# Editing a nanobody against a Chitinophagaceae lipocalin

The target is a lipocalin family protein from Chitinophagaceae.

Target sequence: MKKMILSMVAFAALVYSCSKDDDKDSTNELIVGKWSMESQYRNVVTNNVGKRDTTKFPAGIQTWEFTSNGKAYIYVMTAGGAARDTGDYSISGSNVIIKQKALADTFKLVTISSSSLQAYKKLISSSTKYTEYWFNYKKQ

Starting nanobody, numbered sequentially along the chain: QVQLVESGGGLVQPGGRLRLSCAASGFTLSSYLMQWYRQSPGTERELVAAIYPGSGSTDYGDSVKGRFTISRDNAKTTVYLEMNSLKPEDTATYYCSAFRRAMFYWGRGTQVTVSS

Modelled complex:
């Protein structure tokens, strides 16, 4: 599978200074449902020099489900059929926090609409190296 | 950073065997659902084998059950696919993947060609 168009990685989400309460309420309503992962962008930064790639996924490979009562289900297609992880979620500003047992992961919702969602996560390896991920989802 | 690099592919005759390796870096291997996928020209990607986090139980696609074995070596941070009794229909690019929570990663693949 060849590299996808890297010039289309548009993380240029504008920081919007309007009230966050309205965004939170809209996000709470919009996020409910099932979201199928379509692609992921990755930027590996070493000494302030980034290297980017893009991966597209088959339909159904991974799904997030968020319920109106605060449950999160994470589905992945496997050779044995499917696997499901269970947890809770909450919304804090532009972040979704998914908690499974004693572990929590926070994803920044760069964009969310009735049909699509882009999440972001940064993983720090050292003082000079980190990796950024953008996860692109479509509503089922 | 999570990185997956597949190796061990090649040309082999029908009935032969190969061992694929997936070198992983940037994470604790046993915390991830690790899988092998394959794709032949003109076909959809097929799930071949899975090894689950923790205990390391395994599952296989129907087309490879009994012929292929997935395993992992946590100390070497490597996942393996032992392929026995290879058939021409096993010809494909084989990909390793890792999944935990929302984090989902793929390698670039290694080519297996089964031909006389």
């Amino acid at each position: 599978m060849k590299k996808m168009i890297l010039s289309m990685v548009a993380f240029a989400a504008l920081v919007y200074s309007c009230s966050k309460d309205d965004d939170k309420d809209s996000t709470n309503e919009l996020i409910v449902g099932k979201w199928s992962m379509e692609s992921q962008y990755r930027n590996v930064v070493t000494n302030n020099v980034g290297k980017r790639d893009t991966t597209k996924f088959p339909a159904g490979i991974q799904t997030w489900e968020f319920t109106s009562n605060g449950k999160a289900y994470i589905y992945v297609m496997t050779a044995g059929g499917a696997a499901r992880d269970t947890g809770d979620y909450s919304i804090s500003g532009s972040n979704v926090i998914i908690k499974q047992k004693a572990l929590a992961d926070t994803f920044k919702l760069v964009t969310i609409s009735s049909s699509s969602l882009q999440a972001y996560k940064k993983l720090i390896s050292s003082s000079t190296k980190y990796t950024e991920y953008w996860f692109n989802y479509k509503k089922q | 950073q999570v990185q997956l690099v597949e190796s061990g592919g090649g040309l082999v005759q029908p009935g032969g065997r190969l061992r694929l390796s997936c070198a992983a870096s940037g994470f604790t291997l046993s915390s991830y659902l690790m899988q092998w996928y394959r794709q032949s020209p003109g076909t959809e990607r097929e799930l071949v084998a899975a090894i689950y986090p923790g205990s390391g139980s395994t599952d296989y696609g129907d087309s490879v059950k009994g012929r292929f074995t997935i395993s992992r070596d946590n100390a070497k941070t490597t996942v393996y696919l032992e392929m026995n009794s290879l058939k021409p229909e096993d010809t494909a690019t084989y990909y390793c993947s890792a999944f935990r929570r929302a984090m989902f990663y793929w390698g670039r693949g290694t080519q297996v060609t089964v031909s006389s």

All structures and binding changes described here are computed predictions, not experimental observations.

## Step 1: leucine in place of Phe99

Phe99, in the binder's CDR3 loop, rests against the target's strand residues Ile74 and Val76. Bearing leucine, the binder is predicted to bind less strongly than the parent, the best design so far, and the edit is dropped. Leu99 keeps only the contact with target Val76, which suggests that spanning both hydrophobic residues takes a broader side chain.

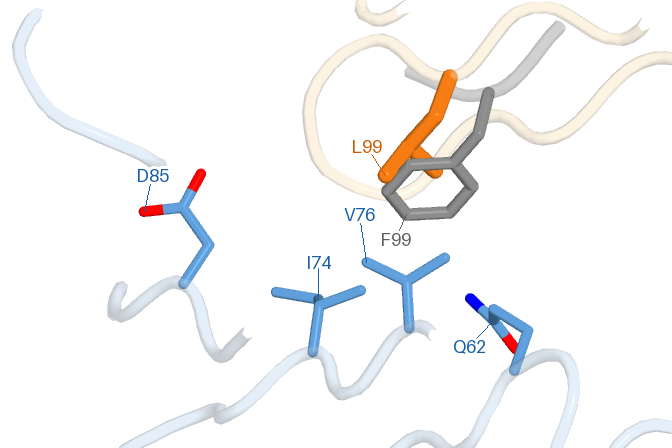
Leucine (orange) in place of Phe99 (gray), with target Gln62, Ile74, Val76 and Asp85 (blue). Here and below, any dashes link polar atoms that lie close in one sampled model; a bond that most other predictions lack is treated as absent in the text.

## Step 2: glutamate in place of Gln35, phenylalanine of Tyr52, leucine of Phe99

Gln35 in CDR1 hydrogen-bonds to a target loop through the backbone of Met77 and Ala79. Tyr52 in CDR2 bonds to that loop's Thr78, while Phe99 covers target Ile74 and Val76. Modelled binding is far looser, and the parent stays. No reliable pose emerges. Removing two hydrogen-bond donors may compound the cost of Leu99.

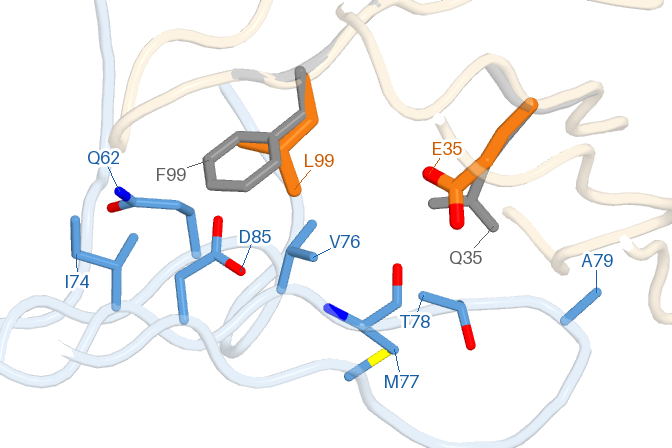
Leu99 and Glu35 overlaid on the parent's pose, near target Ile74, Val76, Met77 and Ala79.

## Step 3: tryptophan in place of Phe99, glutamine of Tyr105

In CDR3, Phe99 meets target Ile74 and Val76, and Tyr105 lies against target Tyr133. The pair seems to help predicted binding, and this variant becomes the parent. Trp99 keeps both hydrophobic contacts and extends to target Arg84 and Asp85, whereas Gln105 only grazes the target. The larger ring is the likelier contributor, though neither edit is tested alone.

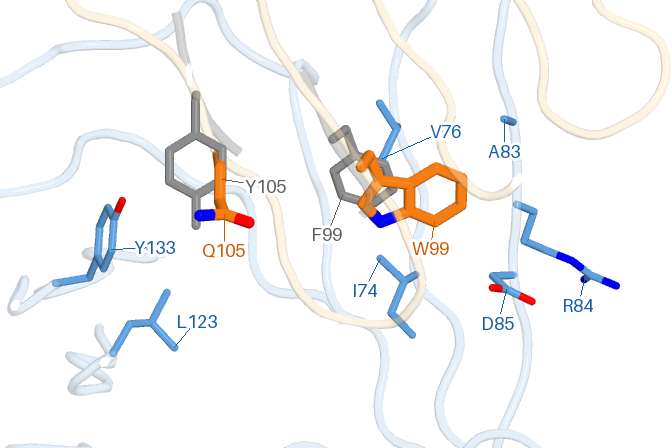
Trp99 and Gln105, with target Ile74, Val76, Arg84, Asp85 and Tyr133.

## Step 4: asparagine in place of Asp59

Asp59 in CDR2 touches Gly80 in the target loop. With asparagine in place, the binder is predicted to outperform the parent, which it replaces. Asn59 adds hydrogen bonds to target Thr78 and the Gly80 backbone, although binder Gln35 and Tyr52 each lose one. A neutral amide, able to donate as well as accept, probably suits this loop better than a carboxylate.

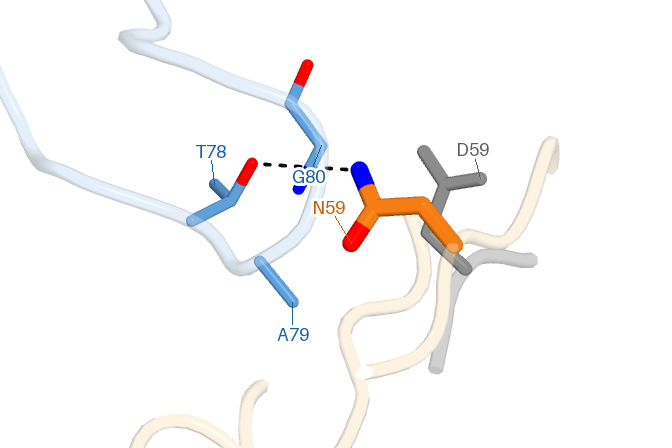
Asparagine in place of Asp59, with target Thr78, Ala79 and Gly80.

## Step 5: tryptophan in place of Gln35, leucine of both Ala102 and Met103

Gln35 bonds to the target's Met77 backbone. In CDR3, Ala102 touches target Asp105 and Phe107, and Met103 lies among target Phe107, Lys121, Tyr133 and Phe135. The prediction is a much worse binder, so the edits are discarded. The variant cannot be placed with confidence, possibly because binder positions 35 and 102 lack room for the added bulk.

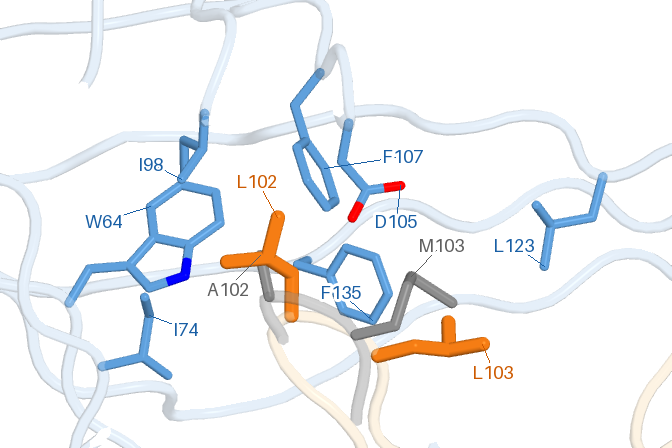
Leu102 and Leu103 of the binder, with target Trp64, Ile98, Phe107 and Phe135.

## Step 6: aspartate in place of Asn59, phenylalanine of Met103

Asn59 bonds to target Thr78 and Gly80, and Met103 meets the target's aromatic cluster around Phe107. Bearing both edits, the binder is expected to bind far less strongly, and the parent stands. Phe103 keeps methionine's contacts and adds target Leu123, but Asp59 loses both hydrogen bonds. Undoing step 4 plausibly explains at least part of the decline.

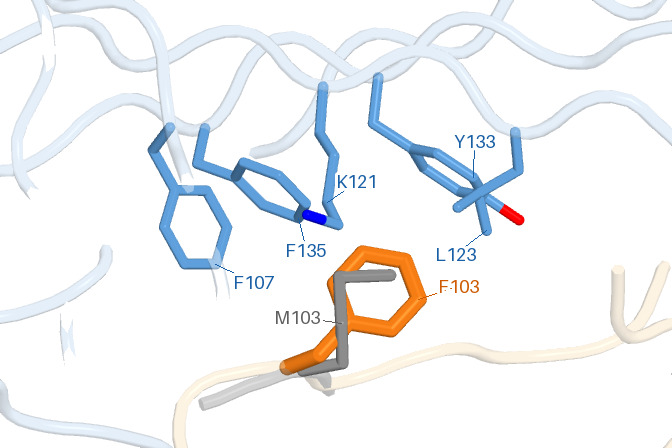
Phenylalanine in place of Met103, with target Phe107, Lys121, Leu123, Tyr133 and Phe135.

## Step 7: lysine in place of Arg101, valine of Ala102, threonine of Gln105

Arg101 in CDR3 forms a salt bridge with target Asp105, which Ala102 also touches. Binder Gln105 hydrogen-bonds to target Tyr133 in this parent. Computed binding is looser, and the edits are dropped. Lys101 loses the salt bridge despite keeping the charge. Val102 gains hydrophobic contacts, but neighbouring Met103 leaves target Phe107 and Phe135. Either loss could matter.

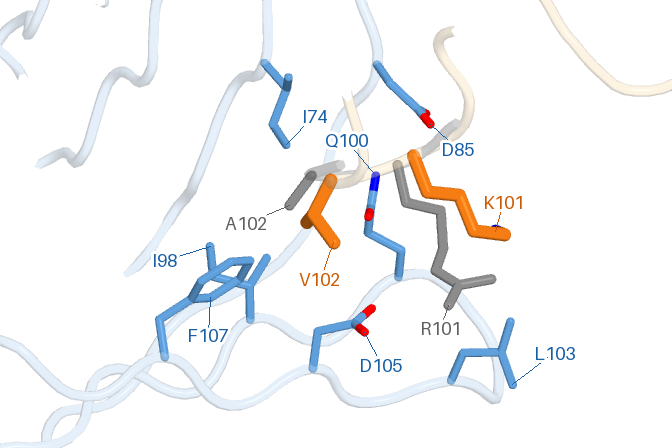
Val102 and Lys101, with target Ile74, Ile98, Asp105 and Phe107.

## Step 8: tryptophan in place of Phe104

Phe104 in CDR3 touches target Phe57, Gln62 and Val76, and its backbone bonds to target Gln40. The edit seems to hurt predicted binding badly and is not kept. Of those partners Trp104 retains only Val76, adding target Ile61, and several binder contacts with target Thr78 disappear. The indole may be too large, shifting the binder against the loop.

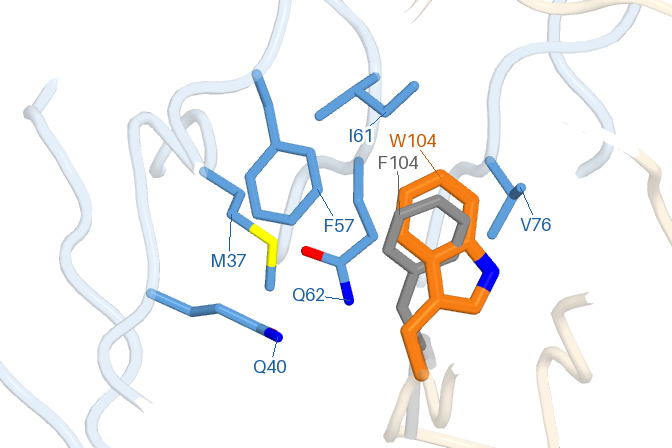
Tryptophan in place of Phe104, with target Gln40, Phe57, Ile61, Gln62 and Val76.

## Step 9: phenylalanine in place of Trp99, proline of Ala102, leucine of Phe104

Trp99 covers the target patch around Ile74, Ala102 meets target Asp105 and Phe107, and Phe104 reaches target Phe57, Gln62 and Val76. With these edits, the binder is predicted to fall far short of the parent, which remains. There is no dependable pose to interpret. The edits shrink the ring at position 99, and proline may distort CDR3.

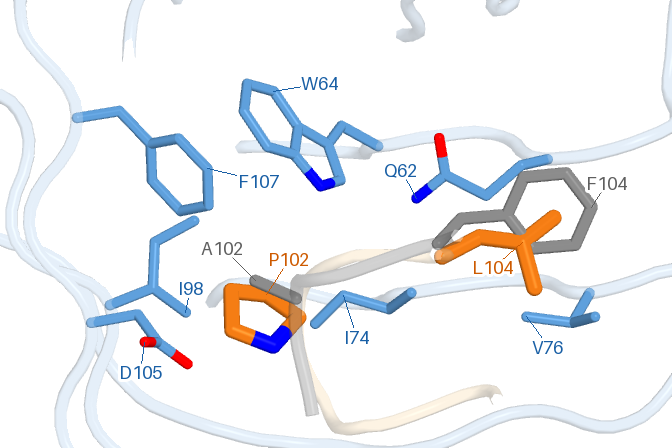
Pro102 and Leu104, with target Gln62, Trp64, Val76, Asp105 and Phe107.

## Step 10: valine in place of Ala50, phenylalanine of Met103, leucine of Phe104

Ala50 in CDR2 touches target Thr78, Met103 meets the aromatic cluster, and Phe104 contacts target Gln40, Phe57, Gln62 and Val76. The prediction is a better binder, and all three edits carry forward.

Val50 adds target Ala79, Phe103 trades target Tyr133 for Asp105 and Leu123, and Leu104 keeps target Gln62 and Val76. Binder Gln35 and Tyr52 regain their loop hydrogen bonds as Asn59 loses its own. Both Phe103 and Leu104 appear in earlier losing variants, so the accompanying edits seem to matter, and no single edit can be credited.

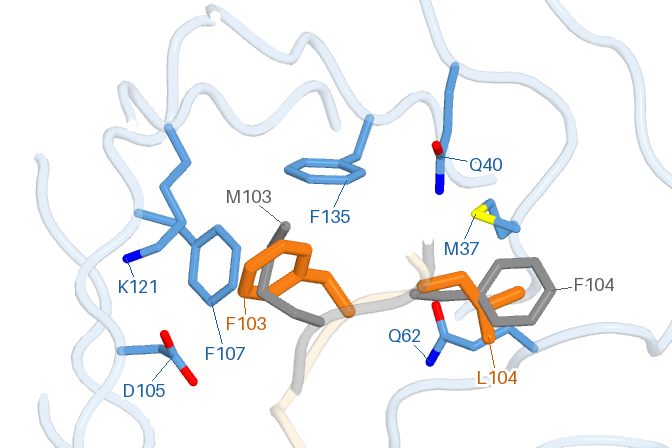
Phe103 and Leu104, with target Gln62, Asp105, Phe107, Lys121 and Phe135.

## Step 11: isoleucine in place of Gln35, tyrosine of Trp99

Gln35 bonds to the target backbone at Met77 and Ala79, and Trp99 spans target Ile74, Val76 and Ala83 through Asp85. Bearing these edits, the binder is predicted to bind less strongly, so the parent stays. Ile35 merely brushes the target. Tyr99 hydrogen-bonds to target Asp85 but covers fewer residues, and the new bond apparently cannot offset these losses.

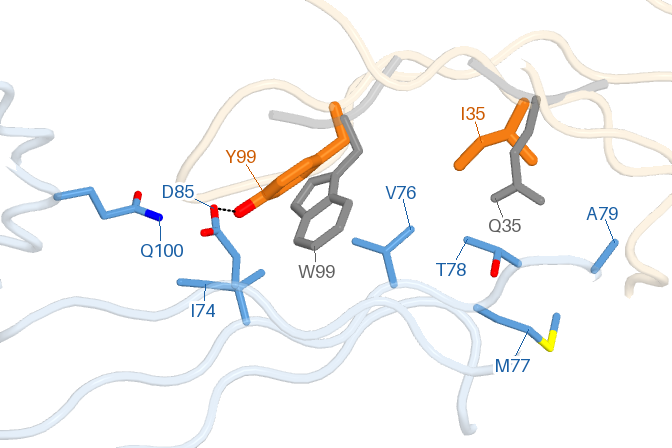
Tyr99 and Ile35, with target Ile74, Val76, Met77, Ala79 and Asp85.

## Step 12: isoleucine in place of Val50, phenylalanine of Arg100

Val50 touches target Thr78 and Ala79. Arg100 in CDR3 lies against target Leu103 and bonds through its backbone to target Gln100. Modelled binding is much looser, and neither edit is kept. Phe100 finds no stable contact, Ile50 loses target Ala79, and binder Leu33 and Gln35 lose loop contacts. Crowding at the loop and a loosened CDR3 are both plausible causes.

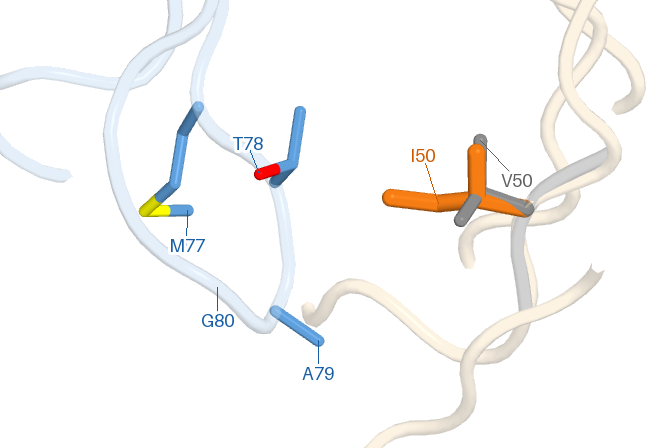
Isoleucine in place of Val50, with target Met77 through Gly80.

## Step 13: phenylalanine in place of Tyr52, serine of Asn59

Tyr52 hydrogen-bonds to target Thr78, and Asn59 rests on target Gly80. The pair seems to hurt predicted binding severely and is discarded. Phe52 still touches Thr78 but lacks the bonding hydroxyl, Ser59 scarcely reaches the loop, and binder Gln35 loses its bond to target Ala79. The loop's polar contacts may depend on one another.

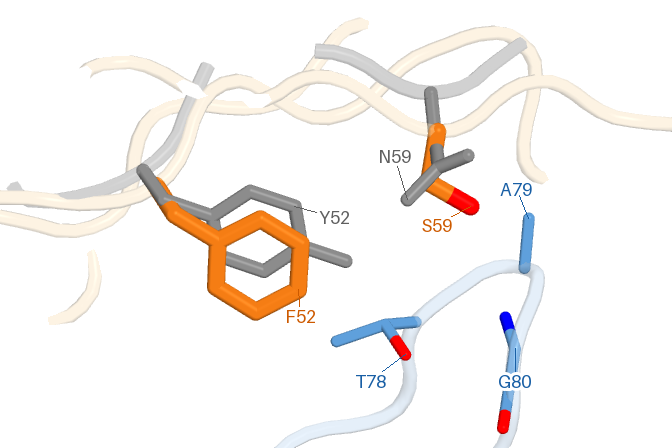
Ser59 and Phe52, with target Thr78, Ala79 and Gly80.

## Step 14: asparagine in place of Gln35, glutamate of Asn59, proline of Ala102

Gln35 and Asn59 contact the target loop, and in this parent the Ala102 backbone hydrogen-bonds to target Trp64, Gln100 and Asp105. With the edits in place, the binder is expected to greatly underperform the parent, which is retained. No trustworthy pose is found. A shorter amide, a negative charge beside the loop and proline's missing backbone NH could each contribute.

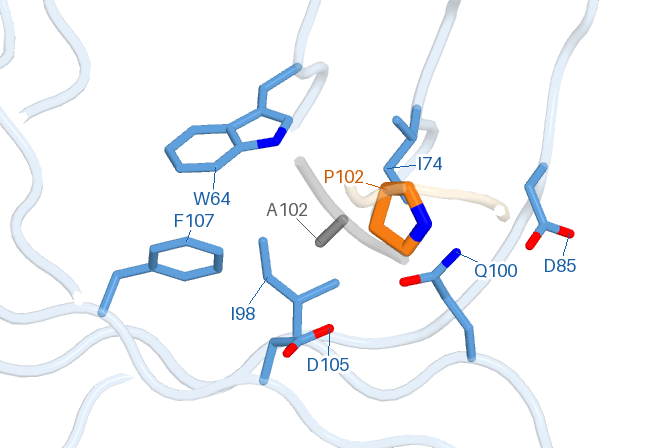
Proline in place of Ala102, overlaid on the parent's pose, with target Trp64, Gln100 and Asp105.

## Step 15: leucine in place of Ala102

Besides making three backbone hydrogen bonds, Ala102 fits against target Ile98, Asp105 and Phe107. The prediction is a far worse binder, and alanine stays. Leu102 touches the same three residues but loses the backbone bonds to target Gln100 and Asp105. The larger side chain probably pushes the CDR3 backbone away from its partners.

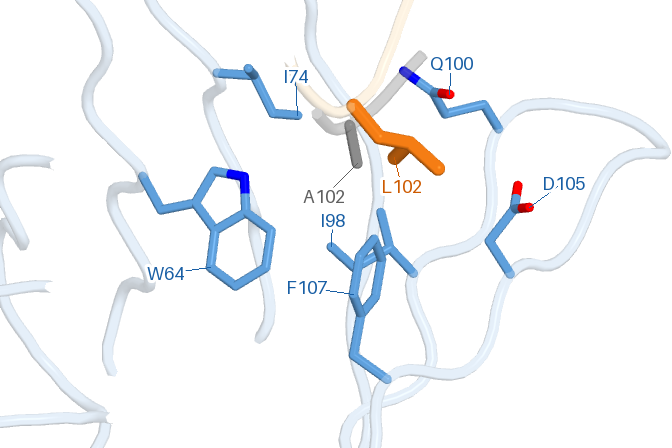
Leucine in place of Ala102, with target Trp64, Ile98, Gln100, Asp105 and Phe107.

## Step 16: tyrosine in place of Leu33, glutamine of Arg101, glutamate of Ala102

Leu33 in CDR1 touches target Thr78, while Arg101 and Ala102 engage target Asp105 through a salt bridge and a backbone bond, respectively. Bearing these edits, the binder is predicted to bind far less strongly, and the parent stands. Its placement is uncertain, but removing a positive charge and adding a negative one beside that aspartate is likely unfavorable.

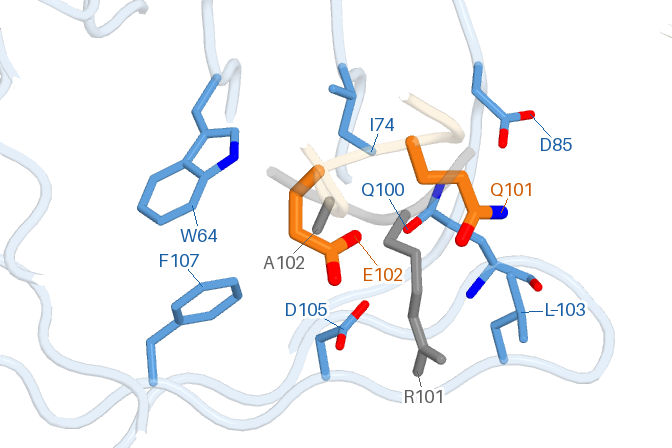
Glu102 and Gln101 overlaid on the parent's pose, with target Trp64, Gln100, Leu103 and Asp105.

## Final design

The best design comes from step 10 and is predicted to bind far better than the starting nanobody. It carries Val50, Asn59, Trp99, Phe103, Leu104 and Gln105.

Final sequence: QVQLVESGGGLVQPGGRLRLSCAASGFTLSSYLMQWYRQSPGTERELVAVIYPGSGSTNYGDSVKGRFTISRDNAKTTVYLEMNSLKPEDTATYYCSAWRRAFLQWGRGTQVTVSS

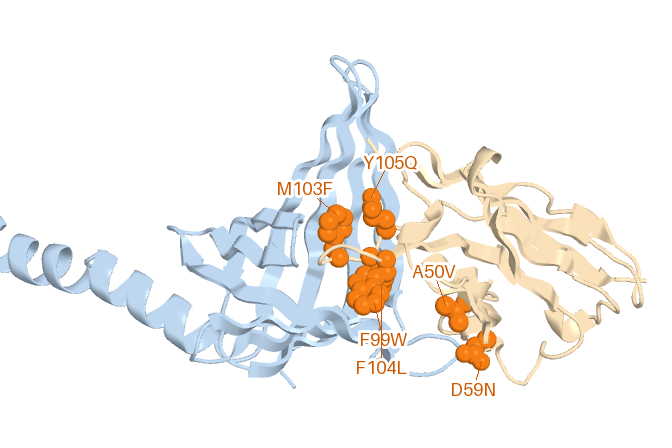
The final complex, with the target pale blue, the binder pale orange and the changed side chains as orange spheres.

## What the target wants from a binder

Against the target's strands, the predictions favor a CDR3 with a broad aromatic residue at position 99, Arg101 paired with target Asp105, and a small alanine at 102 that lets the backbone form hydrogen bonds. Binder positions 103 and 104 suit hydrophobic side chains, with phenylalanine and leucine doing best alongside Val50.

At the target loop from Met77 to Gly80, they favor neutral side chains capable of hydrogen bonding: binder Gln35, Tyr52 and Asn59. Support for Gln35, Tyr52, Arg100 and Arg101 is less direct, since each is changed only in combination with other edits.

The predictions argue most clearly against leucine at binder position 99 or 102, tryptophan at 104 and aspartate at 59. Combinations that put proline or glutamate at 102, or remove hydrogen-bond donors facing the loop, also fare poorly.